Side-chain replacements in a minibinder against a DinB-like protein

The target is a DinB-like domain-containing protein from Paenibacillus.

Target sequence: MEIELEVIQSMLVKFKSEGKWTLQAISQLSEEDITWSPNQESNSIANLVAHIRGCVHSRIETIFYDIADSRDRDKEFEYGLKMSIEEAYNMTKESFDIIIQYLEHLSFNPNLLLSQPFTNRPLLYSVK

Starting minibinder: SKEKYKEAFRAAAAIKDPKEGHKRMQEVMKAYNEEYGEEDPDLKDFFAFFKDLSGFFLELLNYIIGIKNFN

Predicted starting complex, target first:
Amino acid sequence: MEIELEVIQSMLVKFKSEGKWTLQAISQLSEEDITWSPNQESNSIANLVAHIRGCVHSRIETIFYDIADSRDRDKEFEYGLKMSIEEAYNMTKESFDIIIQYLEHLSFNPNLLLSQPFTNRPLLYSVK
Amino acid sequence: SKEKYKEAFRAAAAIKDPKEGHKRMQEVMKAYNEEYGEEDPDLKDFFAFFKDLSGFFLELLNYIIGIKNFN
């Protein structure tokens, strides 16, 4: 097995496991827990959830899959950002699902790594 | 040879504790880059992206644990 495929498969194992654990942890929080931060310079859980989703949108959806950019980075760091438990859960699940689908796409064609996976790449239609 | 890194990546990914798994994965990536980073710039870029993502998820998990203590 080539080193590229082993790395991709290892990341799949890691993110699938962490996705399950992270979603379980979020489901146990209150909305107050989600908005809380220790001070105005520190992120809340809501900020982190939104920021992760935005990073996944920019780095995978827009750059790799050519999906139109709809990210509002300023809102990701808004102090007091409100988010329901359902919103936090769903947004986090979307982030993990997109990461996992991307890694599964790469595992089907590991040569996509060698052709600059973090630059302008074909959408899901890389097959000929 | 690159074979030792295949085993190292697999073992790091199997670590159940997220903090320890993240730390070990970064150590393996760093060791690989020191030996092969000039030859494998595409893997180096891939590592940088997933290091950032893994770091964000670890920070999220740490905040969840920490928030339970402050609410």

All structures and binding effects here come from computation, not measurement.

Problem: Binder Phe56 rests against target His51, Ile52 and Cys55, while binder Ala31 has no steady contact. How does Ala31→Ser/Phe56→Glu compare with the start?

Solution: It is predicted to bind better and becomes the parent, the design on which further variants are built. Glu56 hydrogen-bonds to target His51 and still touches Ile52. Ser31 makes no lasting contact, so the new bond is the likelier cause, though neither replacement is tested alone.

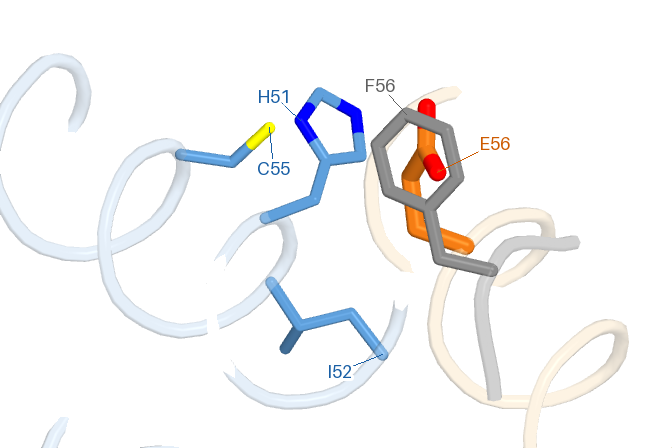
Phe56→Glu beside target His51, Ile52 and Cys55, with the old side chain gray, the new one orange and target residues blue. Dashes in these pictures mark polar contacts in a single prediction; only those that persist from model to model count as bonds in the text.

Problem: Binder Ala13 touches target Ser10 and Val13, and binder Phe57 fills a pocket that includes target Phe15, Ile52 and Phe96. What does Ala13→Leu/Phe57→Leu do?

Solution: Predicted affinity falls sharply, and the parent stays. The complex cannot be modelled with confidence, so no new contacts are available to explain the loss.

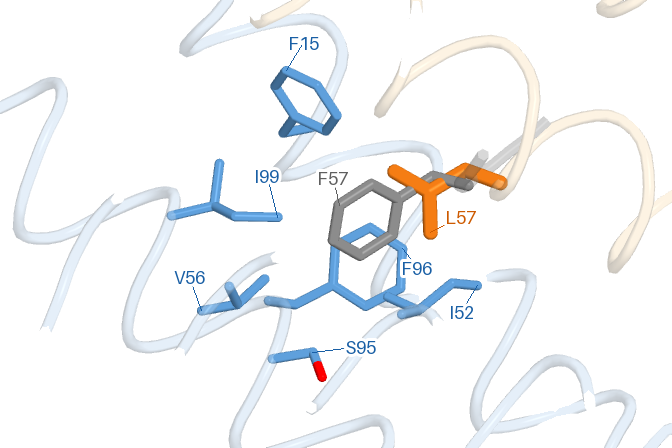
Phe57→Leu with target Phe15, Ile52, Phe96 and Ile99.

Problem: Binder Tyr63 hydrogen-bonds to the target's Asn43 backbone and lies against Ser44, Ile45 and Leu48. Binder Ile64 meets target Ala25, Ile26, Leu29 and Ile45. How does Tyr63→Asp/Ile64→Phe fare?

Solution: It scores below the parent and is dropped. Asp63 keeps only target Leu48, and Phe64 only Leu29 and Ile45. A short, charged side chain probably covers this largely nonpolar surface poorly, and the ring may fit less snugly than isoleucine.

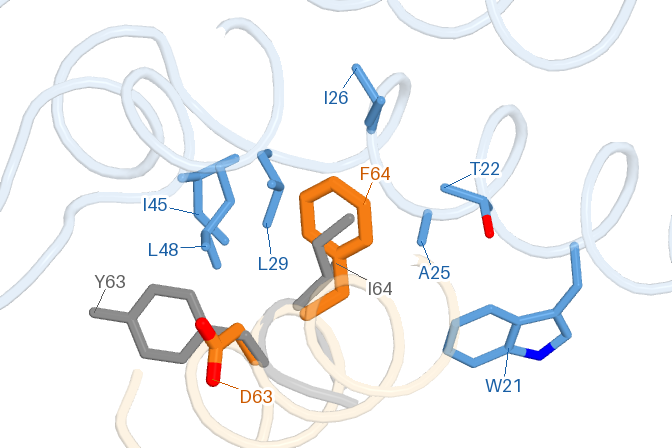
Tyr63→Asp/Ile64→Phe near target Leu29, Ile45 and Leu48.

Problem: Binder Lys6 forms a salt bridge with target Glu2 and touches Ile3 and Glu6. Binder Phe49 sits against target Arg59, Ile60, Tyr102 and Phe118. What follows from Lys6→Ala/Phe49→Trp?

Solution: A predicted gain makes this the new parent. Trp49 reaches target Phe64 and hydrogen-bonds to the Arg59 backbone, which phenylalanine cannot do. Ala6 retains only target Glu6, so the larger ring and its NH plausibly outweigh the lost salt bridge.

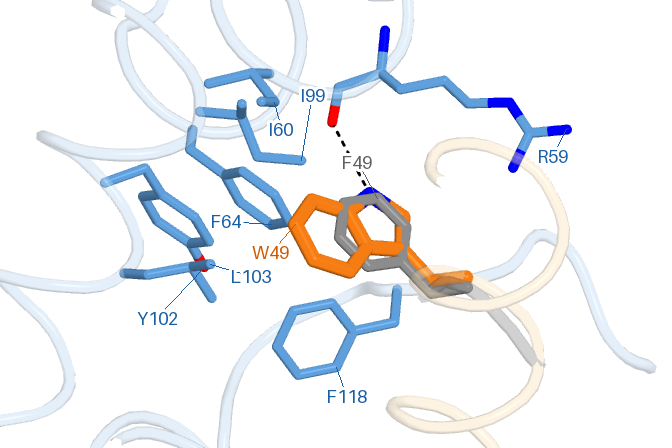
Phe49→Trp among target Arg59, Ile60, Phe64, Tyr102 and Phe118.

Problem: Binder Phe47 contacts target Val7, and binder Glu56 bonds to target His51. What is expected of Phe47→Asp/Glu56→Asp?

Solution: The variant underperforms in silico and is set aside. Asp56 trades the histidine bond for a salt bridge with target Lys128, while Asp47 leaves Val7 and only grazes Met11. Either the shorter reach at 56 or the lost hydrophobic cover at 47 could be responsible.

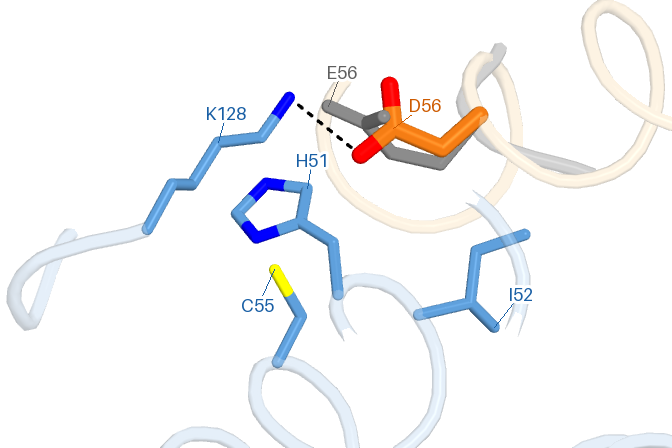
Glu56→Asp with target His51, Ile52, Cys55 and Lys128.

Problem: Binder Phe57 occupies its pocket, and binder Ile65 just brushes target Trp21. Does Phe57→Tyr/Ile65→Leu help or hurt?

Solution: It is predicted to bind worse, so the parent stands. Leu65 settles against target Trp21, and Tyr57 hydrogen-bonds to target Glu18 but loses Val56, Ser95 and Ile99. Accommodating the hydroxyl may push the ring out of position.

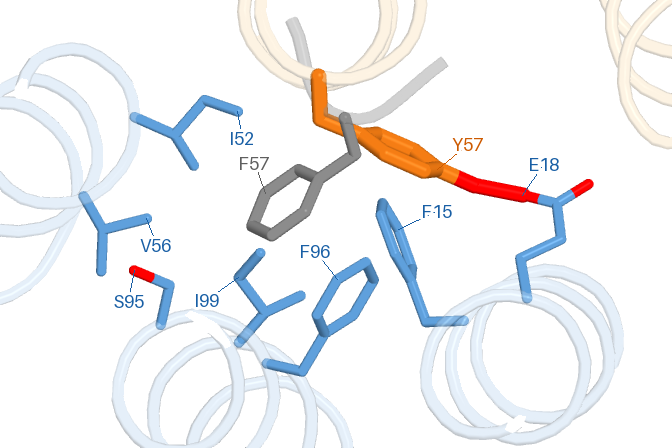
Phe57→Tyr with target Phe15, Glu18, Ile52 and Phe96.

Problem: Binder Gly21 is barely in reach of target Lys14, and binder Ser54 touches target Phe15. How does Gly21→Tyr/Ser54→Asp compare?

Solution: The result is a predicted loss, and neither replacement is kept. Tyr21 hydrogen-bonds to target Ser10 and the Met11 backbone. Asp54 pairs with target Lys14 but also sits near Glu18, where repulsion may outweigh the new bonds.

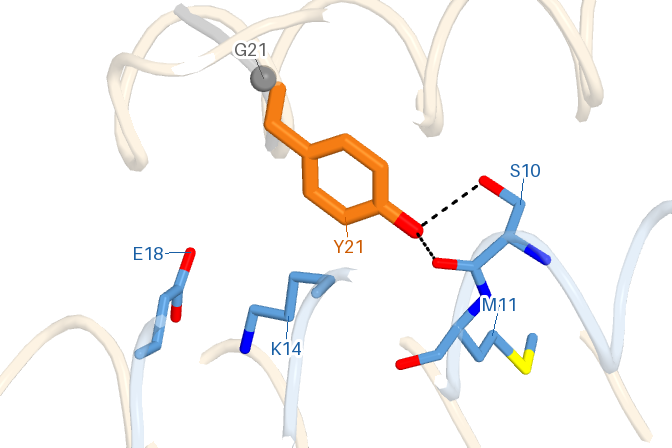
Gly21→Tyr beside target Ser10, Met11 and Lys14.

Problem: Binder Phe46 nestles among target Val7, Ile8, Met11, Leu103, Leu106, Leu113 and Phe118, whereas binder Glu59 skims target Leu48. What happens with Phe46→Gln/Glu59→Leu?

Solution: Predicted affinity drops, leaving the parent in place. Gln46 holds only target Met11 and Leu113, and Leu59 remains peripheral. A polar amide is probably a poor filler for so hydrophobic a pocket.

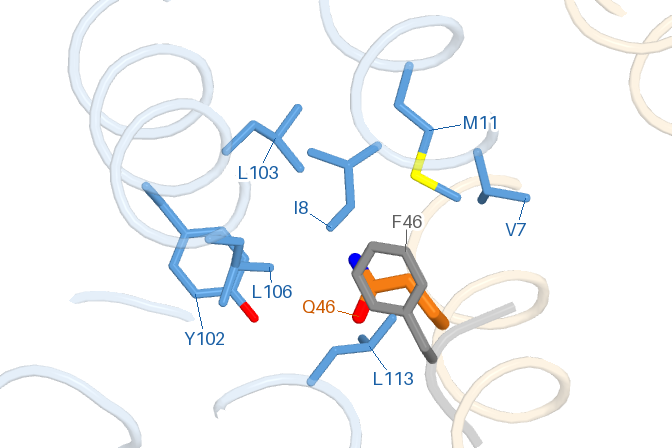
Phe46→Gln among target Val7, Met11, Leu103 and Leu113.

Problem: Binder Phe57 sits by target Phe15, Ile52 and Phe96, and binder Tyr63 bonds to the target's Asn43 backbone. Where does Phe57→Thr/Tyr63→Leu land?

Solution: It scores about level with the parent, which is retained. Thr57 hydrogen-bonds to target Glu18 and touches Ile52 and Phe96, while Leu63 covers target Ser44, Ile45 and Leu48. Neither ring appears indispensable, although one replacement could be offsetting the other.

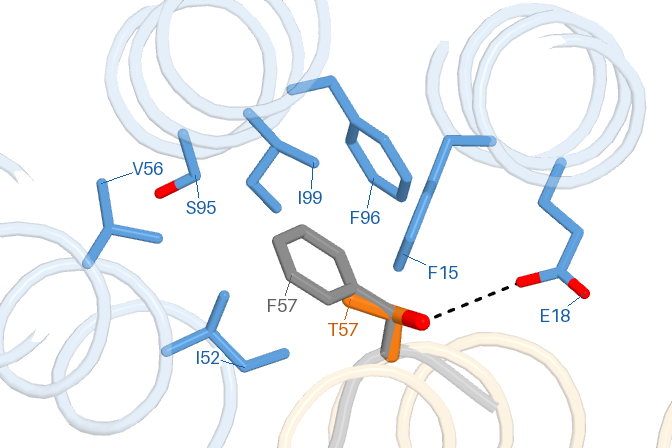
Phe57→Thr with target Glu18, Ile52 and Phe96.

Problem: Binder Asp42 leans on target Leu114, and binder Glu59 hardly meets target Leu48. What is the effect of Asp42→Glu/Glu59→Arg?

Solution: Predicted binding is essentially unchanged, and the parent stays. Glu42 keeps the same contact, and Arg59 only brushes target Asn43, Leu48 and His51. Position 59 seems too marginal for even a charge reversal to matter.

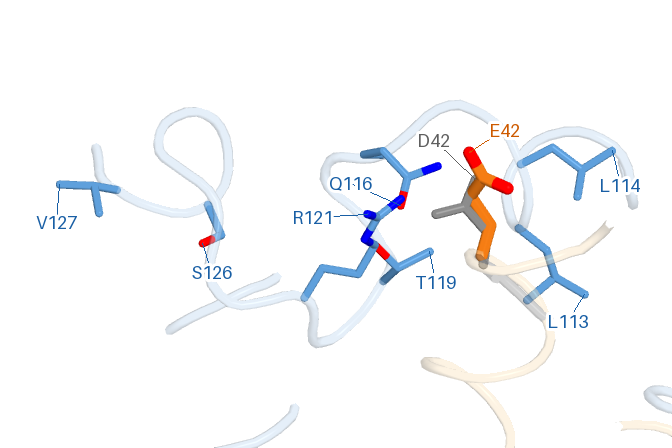
Asp42→Glu near target Leu113 and Leu114.

Problem: Binder Leu60 is surrounded by target Thr22, Leu48, Val49 and Ile52, and binder Asp42 touches target Leu114. How does Asp42→Glu/Leu60→Tyr perform?

Solution: This variant scores below the parent and is discarded. Tyr60 keeps leucine's partners and adds a hydrogen bond to target Thr92, but binder Ile64 loses target Leu29. Since Glu42 seemed harmless before, crowding by the tyrosine is the likelier cause.

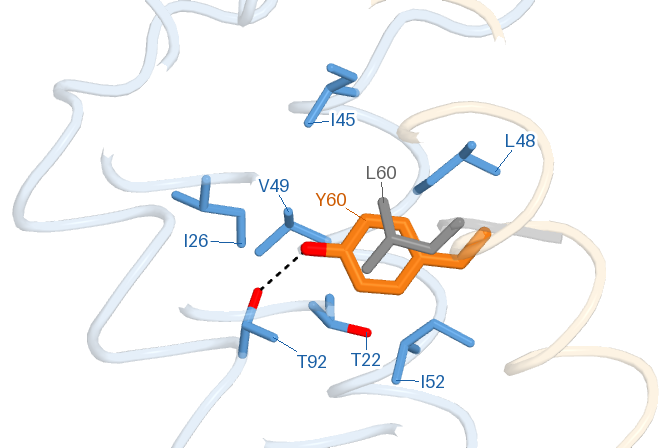
Leu60→Tyr among target Thr22, Leu48, Val49, Ile52 and Thr92.

Problem: Binder Tyr32 contacts target Ile3, and binder Tyr63 lies along target Asn43, Ser44, Ile45 and Leu48. What comes of Tyr32→Gln/Tyr63→Gln?

Solution: A large predicted loss rules it out. Gln63 preserves the bond to the target's Asn43 backbone, but Gln32 has no steady partner. The binder shifts, and its Phe9 also leaves target Ile3. Removing nonpolar surface at both ends of the interface may unseat it.

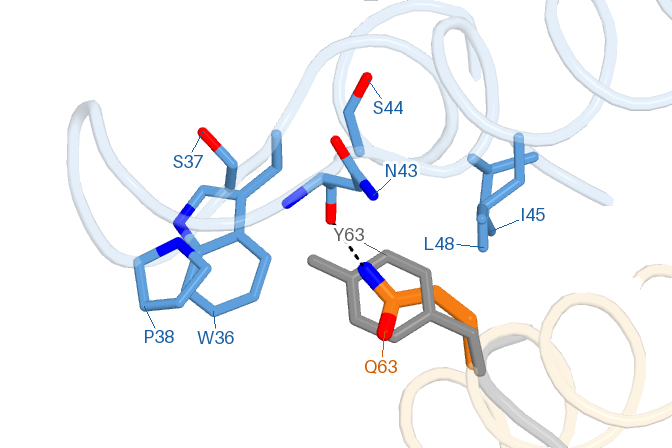
Tyr63→Gln beside target Asn43, Ile45 and Leu48.

Problem: Binder Phe50 presses on target Met11 and Phe15, and binder Leu60 on target Thr22, Leu48, Val49 and Ile52. How does Phe50→Leu/Leu60→Lys fare?

Solution: It is predicted to bind far worse and is not carried forward. The binder moves, with Leu50 keeping its partners but Lys60 reaching only target Leu48. The cost of burying a charge in a nonpolar pocket is a likely explanation.

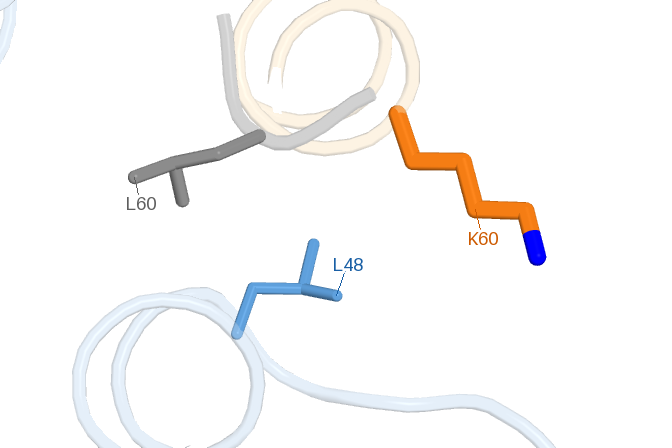
Leu60→Lys beside target Leu48, with the old binder laid onto the new pose.

Problem: Binder Trp49 bonds to the target's Arg59 backbone and touches Phe64, while binder Phe57 fills the pocket by target Phe15. What does Trp49→Phe/Phe57→Tyr do?

Solution: Predicted affinity falls steeply, so the parent remains. Phe49 gives up both of those contacts, and Tyr57 loses target Val56 and Ser95, this time without a bond to Glu18. The loss exceeds that of the earlier Tyr57 variant, which supports a contribution from Trp49.

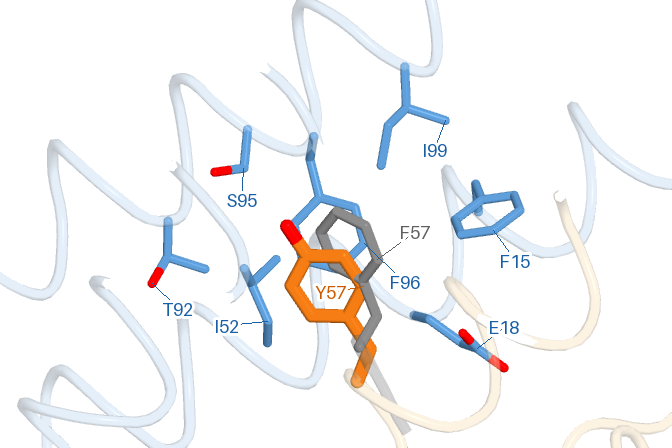
Phe57→Tyr among target Phe15, Ile52, Phe96 and Ile99.

Problem: Binder Ala13 rests on target Ser10 and Val13, and binder Pro18 on target Glu18 and Trp21. What is expected of Ala13→Asp/Pro18→Glu?

Solution: The pair underperforms in silico and is dropped. The binder's Asp13 and Glu18 hydrogen-bond to target Ser10 and Ser17, respectively, but abandon Val13 and Trp21. The new bonds apparently do not repay the lost nonpolar contact.

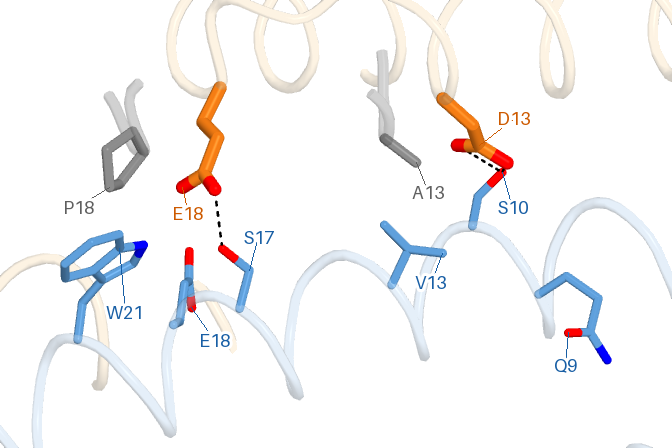
Ala13→Asp/Pro18→Glu near target Ser10, Val13, Ser17 and Trp21.

Problem: Binder Tyr63 lies against target Asn43, Ser44, Ile45 and Leu48, and binder Ile64 against target Ala25, Ile26, Leu29 and Ile45. How does Tyr63→Trp/Ile64→Thr compare?

Solution: Predicted affinity holds roughly steady, and the parent is kept. Trp63 finds target Trp36 and Pro38 while retaining Leu48, and Thr64 keeps all its predecessor's partners except Ala25. Fresh hydrophobic contact may offset the lost backbone bond, and threonine's branched shape resembles isoleucine's.

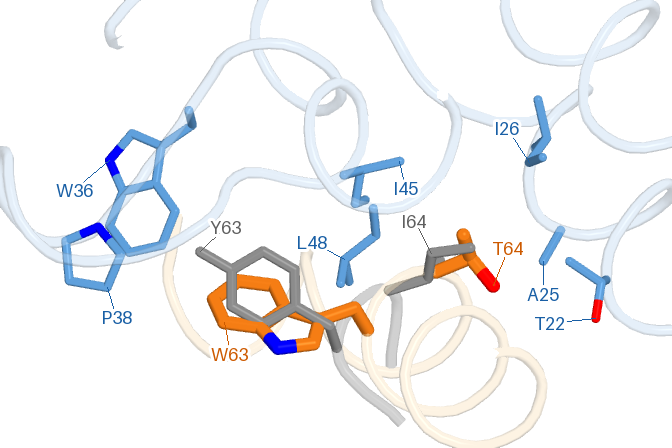
Tyr63→Trp/Ile64→Thr with target Ile26, Trp36, Pro38, Ile45 and Leu48.

The best design carries Lys6→Ala/Ala31→Ser/Phe49→Trp/Phe56→Glu. It is predicted to bind far better than the start, with a confidently modelled interface.

Final minibinder: SKEKYAEAFRAAAAIKDPKEGHKRMQEVMKSYNEEYGEEDPDLKDFFAWFKDLSGEFLELLNYIIGIKNFN

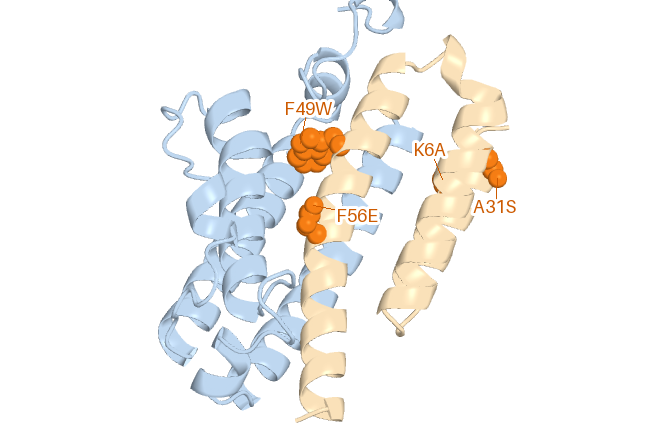
The whole final complex, with the target pale blue, the binder pale orange and side chains that differ from the start as orange spheres.

For this target, the predictions favor a hydrophobic face on the binder's third helix, carried by Phe46, Trp49, Phe50, Leu53, Phe57, Leu60 and Ile64. Within it, Trp49 bonds to the target's Arg59 backbone, and Glu56 reaches target His51. Binder position 63 does best with a sizeable hydrophobic side chain (tyrosine, leucine or tryptophan), and 64 with a branched one. Position 57 tolerates threonine alongside Leu63, whereas the variants with tyrosine or leucine there are predicted losses. Nonpolar contacts from Ala13, Pro18, Tyr32 and Phe47 seem worth keeping, while position 59 looks permissive.

The predictions disfavor a polar residue at 46, charge or extra bulk at 60, an acid at 54 near target Glu18, and hydrogen bonds gained at the expense of hydrophobic fit. Because replacements always come in pairs, each of these preferences remains an inference.